Mutating a helical minibinder against an archaeal metallophosphoesterase

The starting design was a 79-residue minibinder that laid two helices against a largely helical patch on a metallophosphoesterase from a Candidatus Woesearchaeota archaeon. All structures and binding outcomes here were computed, with no affinity measurements behind them.

Target sequence: MIEFKDLGIFVNDTLIISDLHIGYEAYLNRKGILVPRTMFEKQKKKIIALLKSLKPKLVIFNGDIKHEFGIISSQEWNDTYDLIDMVKRVSKLIFIKGNHDKITEVIAKKKDVDVFDKYIIDDVLICHGDFIPDEVDDKKIKNIIIGHEHPAIFLREDAKAEKYKCFLKTKFKCKNLYVLPSFNLANEGTDVTSERLLSPFLKDAKEFEITITQDGELFNFGNVKRDVI

Starting binder sequence: MTERERRRAMRKERRKFRQNQRELRQLLRQLQALLAYFERTGTGEPQYVRFIRETIEYIPRLMVKDTAQYEERMRRLRQ

Predicted structure:
């Protein structure tokens, strides 16, 4: 059974989280956008809570662990090592490759973390979502889990409009397709009702079942149609 | 797969390979410059500097592996 838990998916004793983007707040600061430097500690606290609650046998970091391609700062390097060590203390950890993750692959090698293009657990195929693996055509695969898209939904209440991170559920080749929100706490993501979607899995999608996630609480918003030309 | 589809797939694979090689070369150059700075100034945390040095040695092996995987994918597409 595929369960949504905070910003992750839990299935077959496996916790899957996506698109951490370590270094995003530093990137924004360099662009002149002043944001609090607490994102990593909040990410870490959320992951600790998930590990304590779920006690997974396997943790998967699904794509885009580092925000930018290129040089990793000393602080980003320390944060990544700390996170890997923290998870490995209590669970097996693997990475699934994302966009612009070359330095992260090197870190994984040095920390004895296996890196895959995709991963299969029973009838569930997990991949980042920037390409479609051949395995989607395997009859044994009934469920597909991706990240990459950073789904959010834009809601208006009174005079205020806010984006909320969300999970998407839809169909791809007659299989269930689940899209994780990003674990990037400095950015809510892409409004899936109106913005252009990146993933080849989603290019023809016209309708999603949306579950909003906020502060550890889940709300099934229901089905929403895309209105993008 | 049609001949048209095969040719398109091969062009896509070649473009992806060339981009990946450019990115790895760029990363290598950036790390070499950073290491030279640390060695010239005597600055940088020792463990971080060691990571940089080791990564500089590792990237060429990644580039070779990437080339081999690319050549295998292209061979399969030509069939």
């Amino acid at each position: 059974m595929i369960e949504f838990k905070d910003l992750g998916i839990f299935v077959n004793d496996t916790l899957i989280i996506s698109d951490l983007h370590i270094g995003y707040e530093a990137y924004l600061n360099r662009k002149g956008i002043l944001v609090p430097r607490t994102m990593f500690e909040k990410q870490k606290k959320k992951i600790i809570a998930l590990l304590k609650s779920l006690k997974p046998k396997l943790v998967i970091f699904n794509g885009d662990i580092k925000h930018e391609f290129g040089i990793i700062s000393s602080q980003e390097w320390n944060d990544t090592y700390d996170l890997i060590d923290m998870v490995k203390r209590v669970s097996k950890l693997i990475f699934i490759k994302g966009n612009h993750d070359k330095i992260t692959e090197v870190i994984a090698k040095k920390k004895d973390v296996d890196v895959f293009d995709k991963y299969i657990i029973d009838d569930v195929l997990i991949c980042h979502g920037d390409f479609i693996p051949d395995e989607v055509d395997d009859k044994k695969i009934k469920n597909i889990i991706i990240g990459h898209e950073h789904p959010a939904i834009f809601l208006r209440e009174d005079a205020k409009a806010e984006k909320y991170k969300c999970f998407l559920k839809t169909k791809f080749k007659c299989k269930n397709l689940y899209v994780l929100p990003s674990f990037n706490l400095a950015n809510e993501g892409t409004d899936v009702t109106s913005e252009r979607l990146l993933s080849p899995f989603l290019k023809d999608a016209k309708e999603f079942e949306i579950t909003i996630t906020q502060d550890g609480e889940l709300f099934n918003f229901g089905n929403v149609k895309r209105d993008v030309i | 797969m049609t001949e048209r589809e095969r040719r398109r797939a091969m062009r896509k694979e070649r473009r992806k390979f060339r981009q990946n090689q450019r990115e790895l070369r760029q990363l290598l150059r950036q790390l070499q410059a950073l290491l030279a700075y640390f060695e010239r100034t005597g600055t940088g945390e020792p463990q971080y500097v060691r990571f940089i040095r080791e990564t500089i040695e590792y990237i060429p092996r990644l580039m070779v592996k990437d080339t081999a995987q690319y050549e295998e994918r292209m061979r399969r597409l030509r069939q």

On the binder's first helix, Asn20 hydrogen bonded to the target's Lys102 and Leu24 rested against it, while Glu23, Leu27 and Gln30 lay along the target loop from Phe69 to Ile71. Glu45, in the binder's connecting loop, hydrogen bonded to the target's Asn78. On the second helix, Tyr48 hydrogen bonded to the backbone of the target's Ile72, and Phe51 sat among the target's Trp77, Ile103, Val106, Ile107 and Lys110. Further along, the binder's Glu54 formed a salt bridge with that Lys110, and its Thr55 and Tyr58 covered the target's Val106.

1. Changing leucine 31 to glutamate, in the binder's first helix, gave a far poorer predicted binder than the start. The leucine had only grazed the target's Ile71, yet the mutant could not be placed reliably on the target. A charge may be costly beside that hydrophobic side chain, or it may disturb the binder's own packing. The starting design was retained.

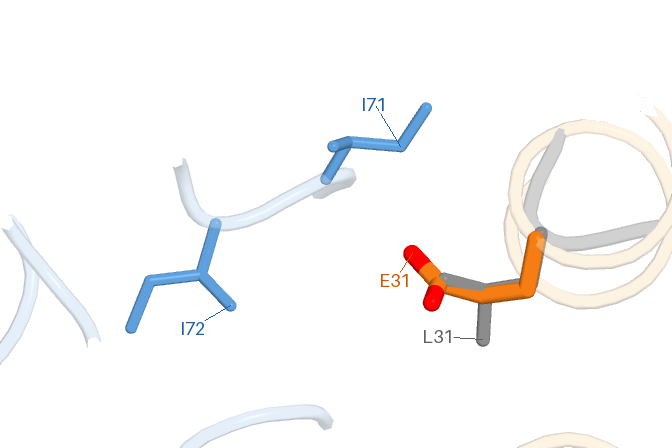
Leucine 31 to glutamate, overlaid on the earlier pose near Ile71 and Ile72, with the old side chain gray, the new one orange and target residues blue. These views use one predicted model apiece and draw its polar contacts as dashes; some don't hold up in repeat predictions, and the text doesn't count them.

2. With tyrosine 58 changed to tryptophan in the second helix, the mutant was predicted to bind more tightly. The tyrosine had touched the target's Val106 and Lys109, and the larger ring also reached Lys110, plausibly using the hydrocarbon stems of the lysines as a packing surface. The binder's Glu54 lost its salt bridge, but its Lys12 and Lys16 gained bridges to the target's Asp134 and Asp117, so the benefit may not have been purely local. This became the best design so far.

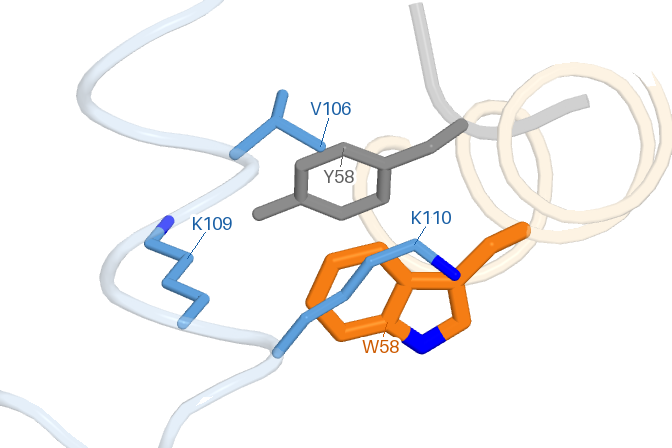
Tyrosine 58 to tryptophan, with the target's Val106, Lys109 and Lys110.

3. Mutating glutamate 45 to tryptophan, in the connecting loop, ranked lower than the best design so far. The glutamate had by now been hydrogen bonding to the target's Ser74, whereas the tryptophan found no lasting partner. The bridge from the binder's Lys16 to the target's Asp117 also disappeared. A bulky ring seemed to have little to pack into here, and it was dropped.

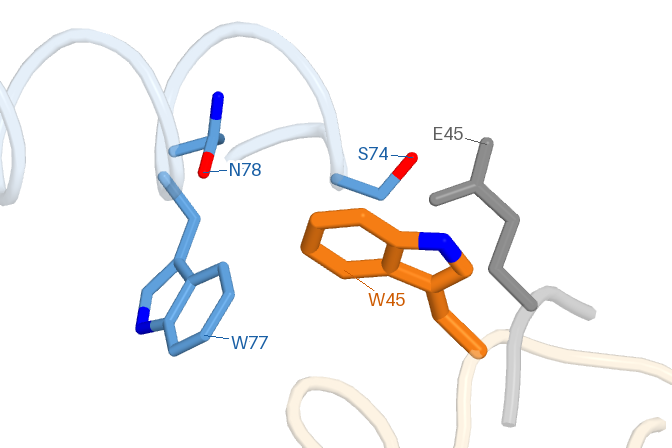
Glutamate 45 to tryptophan, beside the target's Ser74, Trp77 and Asn78.

4. Changing glutamate 45 to aspartate left predicted binding about the same. The shorter acid gave up the hydrogen bond and merely brushed the target's Ser74 and Trp77, and the binder's Lys16 again lost its bridge. Since those losses were tolerated here, the tryptophan's penalty more likely came from its bulk or its lack of charge. Glu45 stayed.

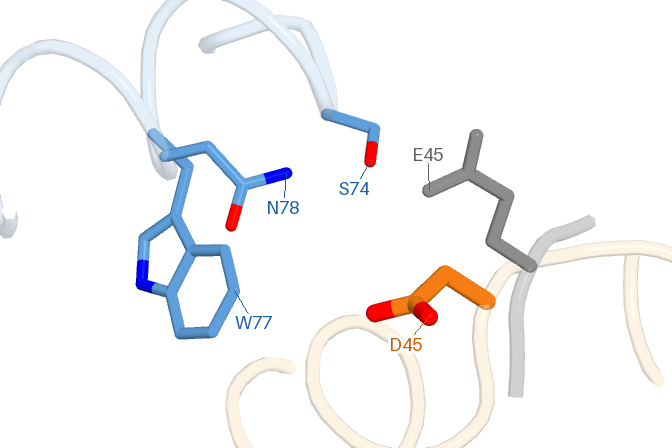
Glutamate 45 to aspartate, beside the target's Ser74, Trp77 and Asn78.

5. The mutation of tryptophan 58 to phenylalanine produced a far better predicted binder. The smaller ring met the same target residues, Val106, Lys109 and Lys110. Nearby, the binder's Thr55 gained a hydrogen bond to that Lys110, and its Phe51 exchanged the target's Ile103 for Ile72. A compact ring may have let the helix settle more comfortably, though the contacts hardly account for so large a gain. Phe58 was carried forward.

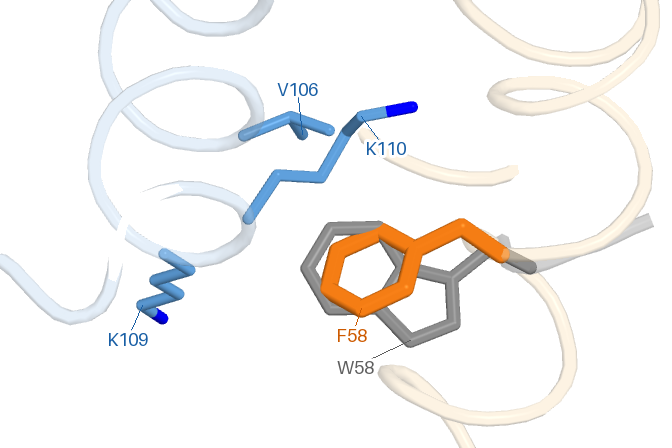
Tryptophan 58 to phenylalanine, with the target's Val106, Lys109 and Lys110.

6. When asparagine 20 was changed to leucine in the first helix, the mutant ranked far lower. The asparagine had hydrogen bonded to the target's Lys102, and with leucine no dependable binding arrangement emerged. Leucine is similar in size but cannot accept a hydrogen bond, which suggested that the polar contact helped locate this helix. Asn20 was kept.

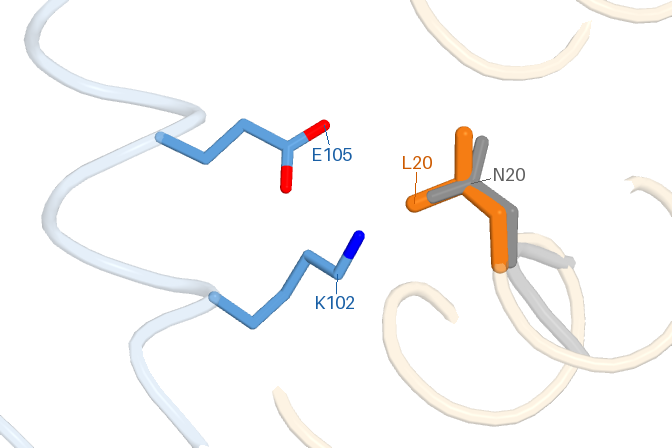
Asparagine 20 to leucine, overlaid on the earlier pose near the target's Lys102 and Glu105.

7. Shortening glutamate 23 to aspartate, about a turn along the same helix, made no real difference to the ranking. The glutamate had both leaned on the target's Lys102 and formed a salt bridge with it, while the aspartate kept only the packing. The bridge therefore looked dispensable, at least with an acid still nearby. The best design so far was unchanged.

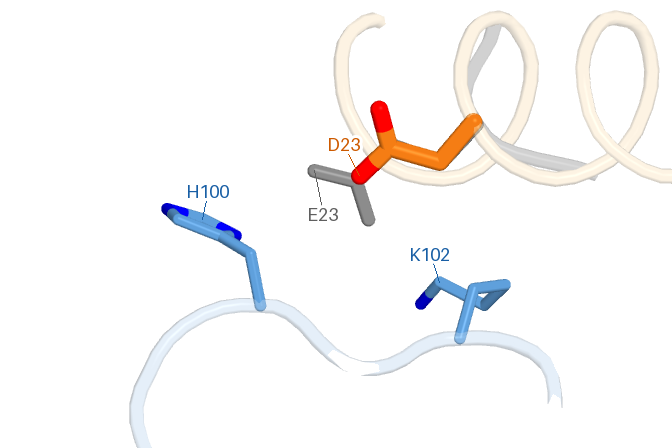
Glutamate 23 to aspartate, with the target's His100 and Lys102.

8. The mutant taking phenylalanine 58 to leucine was predicted to bind more weakly. Where the ring had spanned the target's Val106, Lys109 and Lys110, leucine only skimmed the first two. The binder's Leu27 also came off Val106, and its Lys16 lost the bridge to the target's Asp117. Hydrophobicity alone was apparently insufficient without the ring's reach and flat face, and the mutation was discarded.

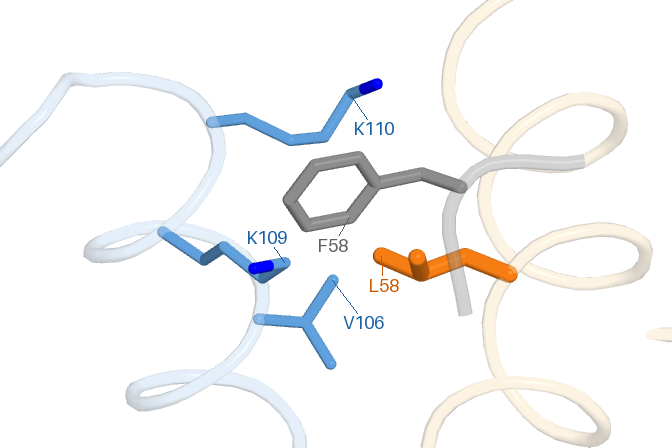
Phenylalanine 58 to leucine, with the target's Val106, Lys109 and Lys110.

9. Changing phenylalanine 58 to methionine gave a far poorer predicted binder. Methionine reached the target's Lys109 and Lys110 but missed Val106, and the binder's Leu27 and Lys16 suffered the same losses as in the leucine mutant. The binder's Phe51 picked up the target's Ile103 and Val106 without rescuing the design. A flexible chain seemed a poor substitute for a rigid ring, so Phe58 remained.

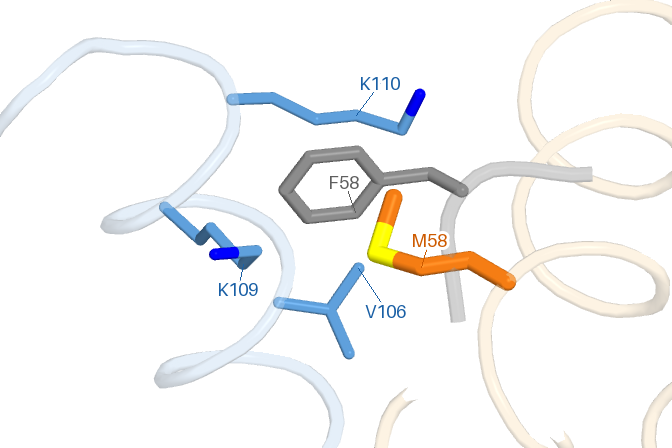
Phenylalanine 58 to methionine, with the target's Val106, Lys109 and Lys110.

10. Mutating phenylalanine 58 to aspartate also ranked lower. The acid formed a salt bridge with the target's Lys110 but surrendered the ring's packing across Val106 and both lysines. Despite its positive charge, this patch appeared to reward an aromatic face more than a countercharge. The contacts do not explain why aspartate cost less than methionine. The ring was again retained.

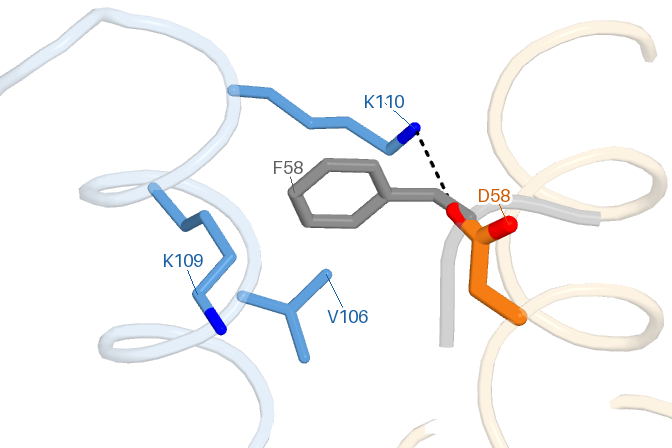
Phenylalanine 58 to aspartate, with the target's Val106, Lys109 and Lys110.

11. With isoleucine 59 changed to leucine, next door on the second helix, predicted binding was weaker. Leucine made fuller contact with the target's Val106, which the isoleucine had scarcely reached, but the binder's Thr55 lost its hydrogen bond to the target's Lys110. The different branching may have nudged the helix out of its preferred seat. Ile59 stayed.

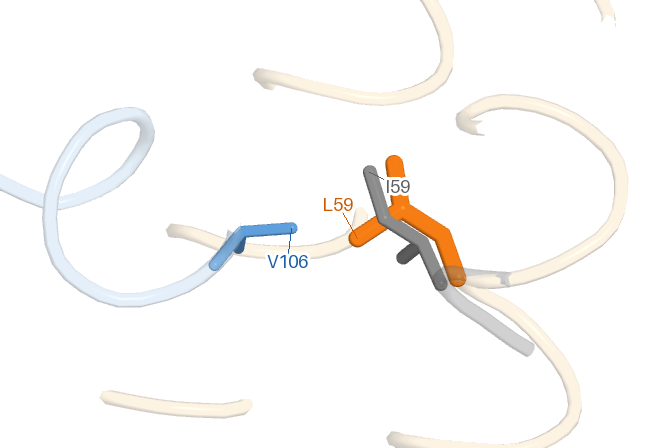
Isoleucine 59 to leucine, against the target's Val106.

12. Trimming leucine 31 to valine made the design a far poorer predicted binder. In the best design so far, the leucine rested properly against the target's Ile71, and valine fell almost out of reach. The binder also lost the contact from Leu27 to the target's Val106 and the hydrogen bond from Thr55 to the target's Lys110. Length evidently mattered here as well as hydrophobicity, and valine was rejected.

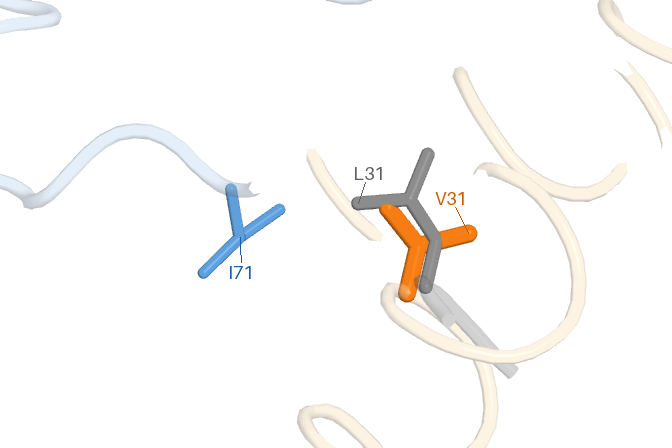
Leucine 31 to valine, next to the target's Ile71.

13. The change of leucine 31 to glutamate, now on the Phe58 background, once more ranked far lower. The leucine's contact with the target's Ile71 gave way to a complex with no trustworthy placement. Taken with the valine mutant, this suggested a need for a side chain both nonpolar and long enough to meet that loop. Leu31 was retained.

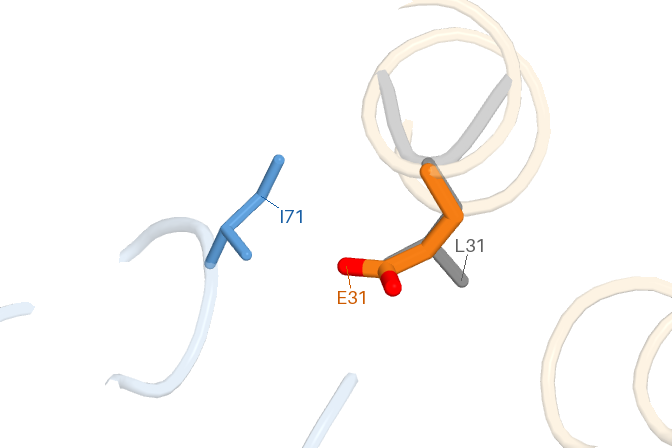
Leucine 31 to glutamate, overlaid on the earlier pose next to the target's Ile71.

14. Changing asparagine 20 to histidine left the ranking essentially level. Histidine preserved the hydrogen bond to the target's Lys102 and added some packing against it. Elsewhere, the binder's Asp66 gained a bridge to the target's Lys109, while its Leu34 left the target's Ile71. The contrast with leucine supported the idea that this position needed a hydrogen bonding group. With no clear gain, Asn20 stayed.

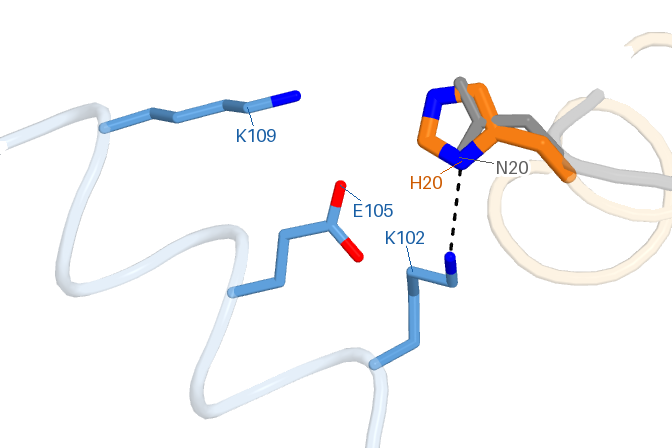
Asparagine 20 to histidine, with the target's Lys102, Glu105 and Lys109.

15. The mutant changing glutamate 54 to aspartate, in the second helix, was predicted to bind more weakly. Both acids made only glancing contact with the target's Lys110, so the direct contacts offered no explanation. The binder's Tyr48 did lose its contact with the target's Trp77, and aspartate's lower helix propensity may have unsettled this stretch. The mutation was not kept.

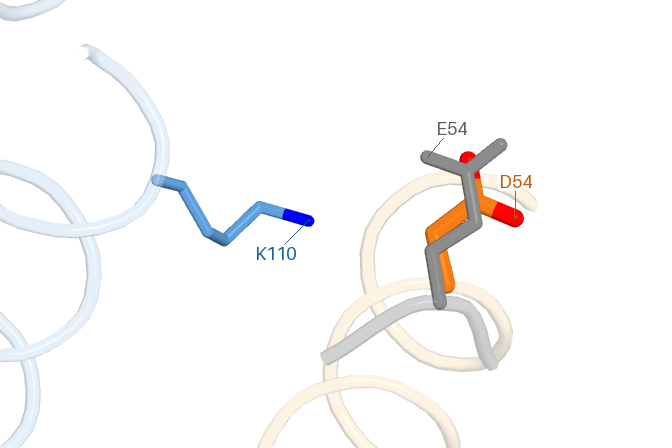
Glutamate 54 to aspartate, near the target's Lys110.

16. Enlarging leucine 62 to phenylalanine, further along the second helix, ranked lower. The ring kept the leucine's contact with the target's Lys109 and added Val106, but the binder's Thr55 lost its hydrogen bond and its Leu34 left the target's Ile71. As at position 59, extra contact with Val106 seemed to come at the expense of fit elsewhere. Leu62 remained.

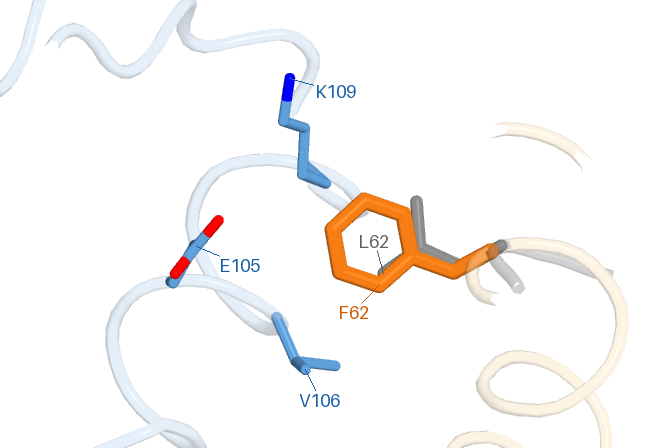
Leucine 62 to phenylalanine, with the target's Glu105, Val106 and Lys109.

17. Mutating phenylalanine 51 to arginine, in the second helix, gave a better predicted binder. The phenylalanine had lain among the target's Ile72, Trp77, Tyr81 and Ile107. Arginine let go of the isoleucines, stayed against both aromatics and added a hydrogen bond to the target's Asn78. The binder's Ile52 also gained contact with the target's Trp77, and its Thr55 with the target's Lys110. Arginine probably suited this site because it can lie along aromatic rings while donating hydrogen bonds. This became the best design so far.

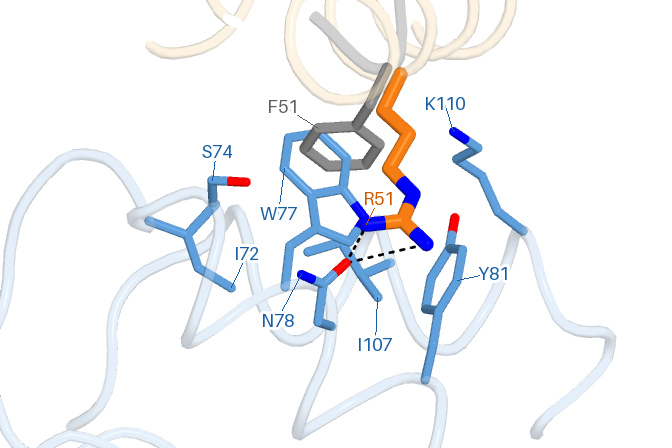
Phenylalanine 51 to arginine, with the target's Ile72, Ser74, Trp77, Asn78, Tyr81, Ile107 and Lys110.

18. Changing glutamate 45 to aspartate on the Arg51 background had no appreciable effect on predicted binding. The hydrogen bond to the target's Ser74 again dwindled to a light touch, reinforcing the impression that it contributed little. Glu45 was kept.

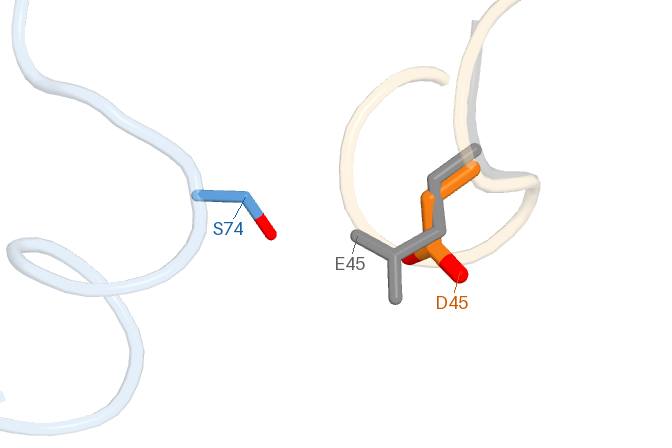
Glutamate 45 to aspartate, beside the target's Ser74.

The best design overall was the mutant from step 17. It differed from the start only by phenylalanine 51 to arginine and tyrosine 58 to phenylalanine, yet it ranked far higher, and its interface was predicted with confidence.

Final binder sequence: MTERERRRAMRKERRKFRQNQRELRQLLRQLQALLAYFERTGTGEPQYVRRIRETIEFIPRLMVKDTAQYEERMRRLRQ

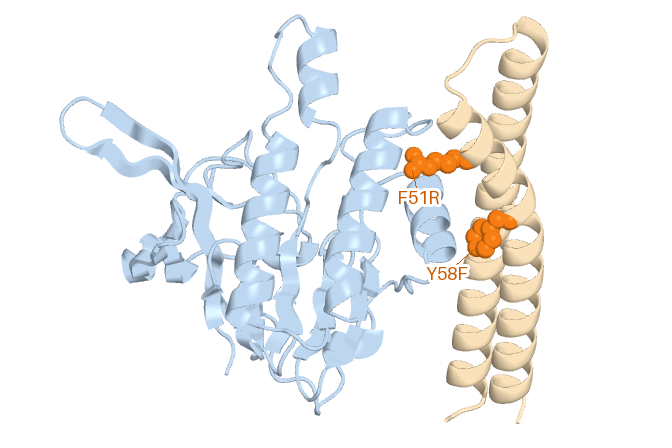
The whole final complex, with the target pale blue, the binder pale orange and the side chains that differ from the start as orange spheres.

Against this target, the predictions favored an aromatic ring at binder position 58, best of all phenylalanine, spread across the target's Val106, Lys109 and Lys110. At binder position 51 they preferred arginine, lying against the target's Trp77 and Tyr81 and hydrogen bonding to its Asn78. On the first helix, they favored leucine at 31 against the target's Ile71, and a hydrogen bonding side chain at 20, asparagine or histidine, facing the target's Lys102. Either acid served at binder positions 23 and 45. The binder's Tyr48, Thr55, Lys12 and Lys16 also contributed contacts to the final model, but were never mutated, so their importance remained untested.

The predictions disfavored a shorter or acidic side chain at binder position 31, leucine at 20, tryptophan at 45, aspartate at 54 and every nonaromatic replacement tried at 58. They also preferred isoleucine at 59 and leucine at 62 to substitutes that made more contact with the target's Val106, so added contact there was worth little if the neighboring interactions gave way.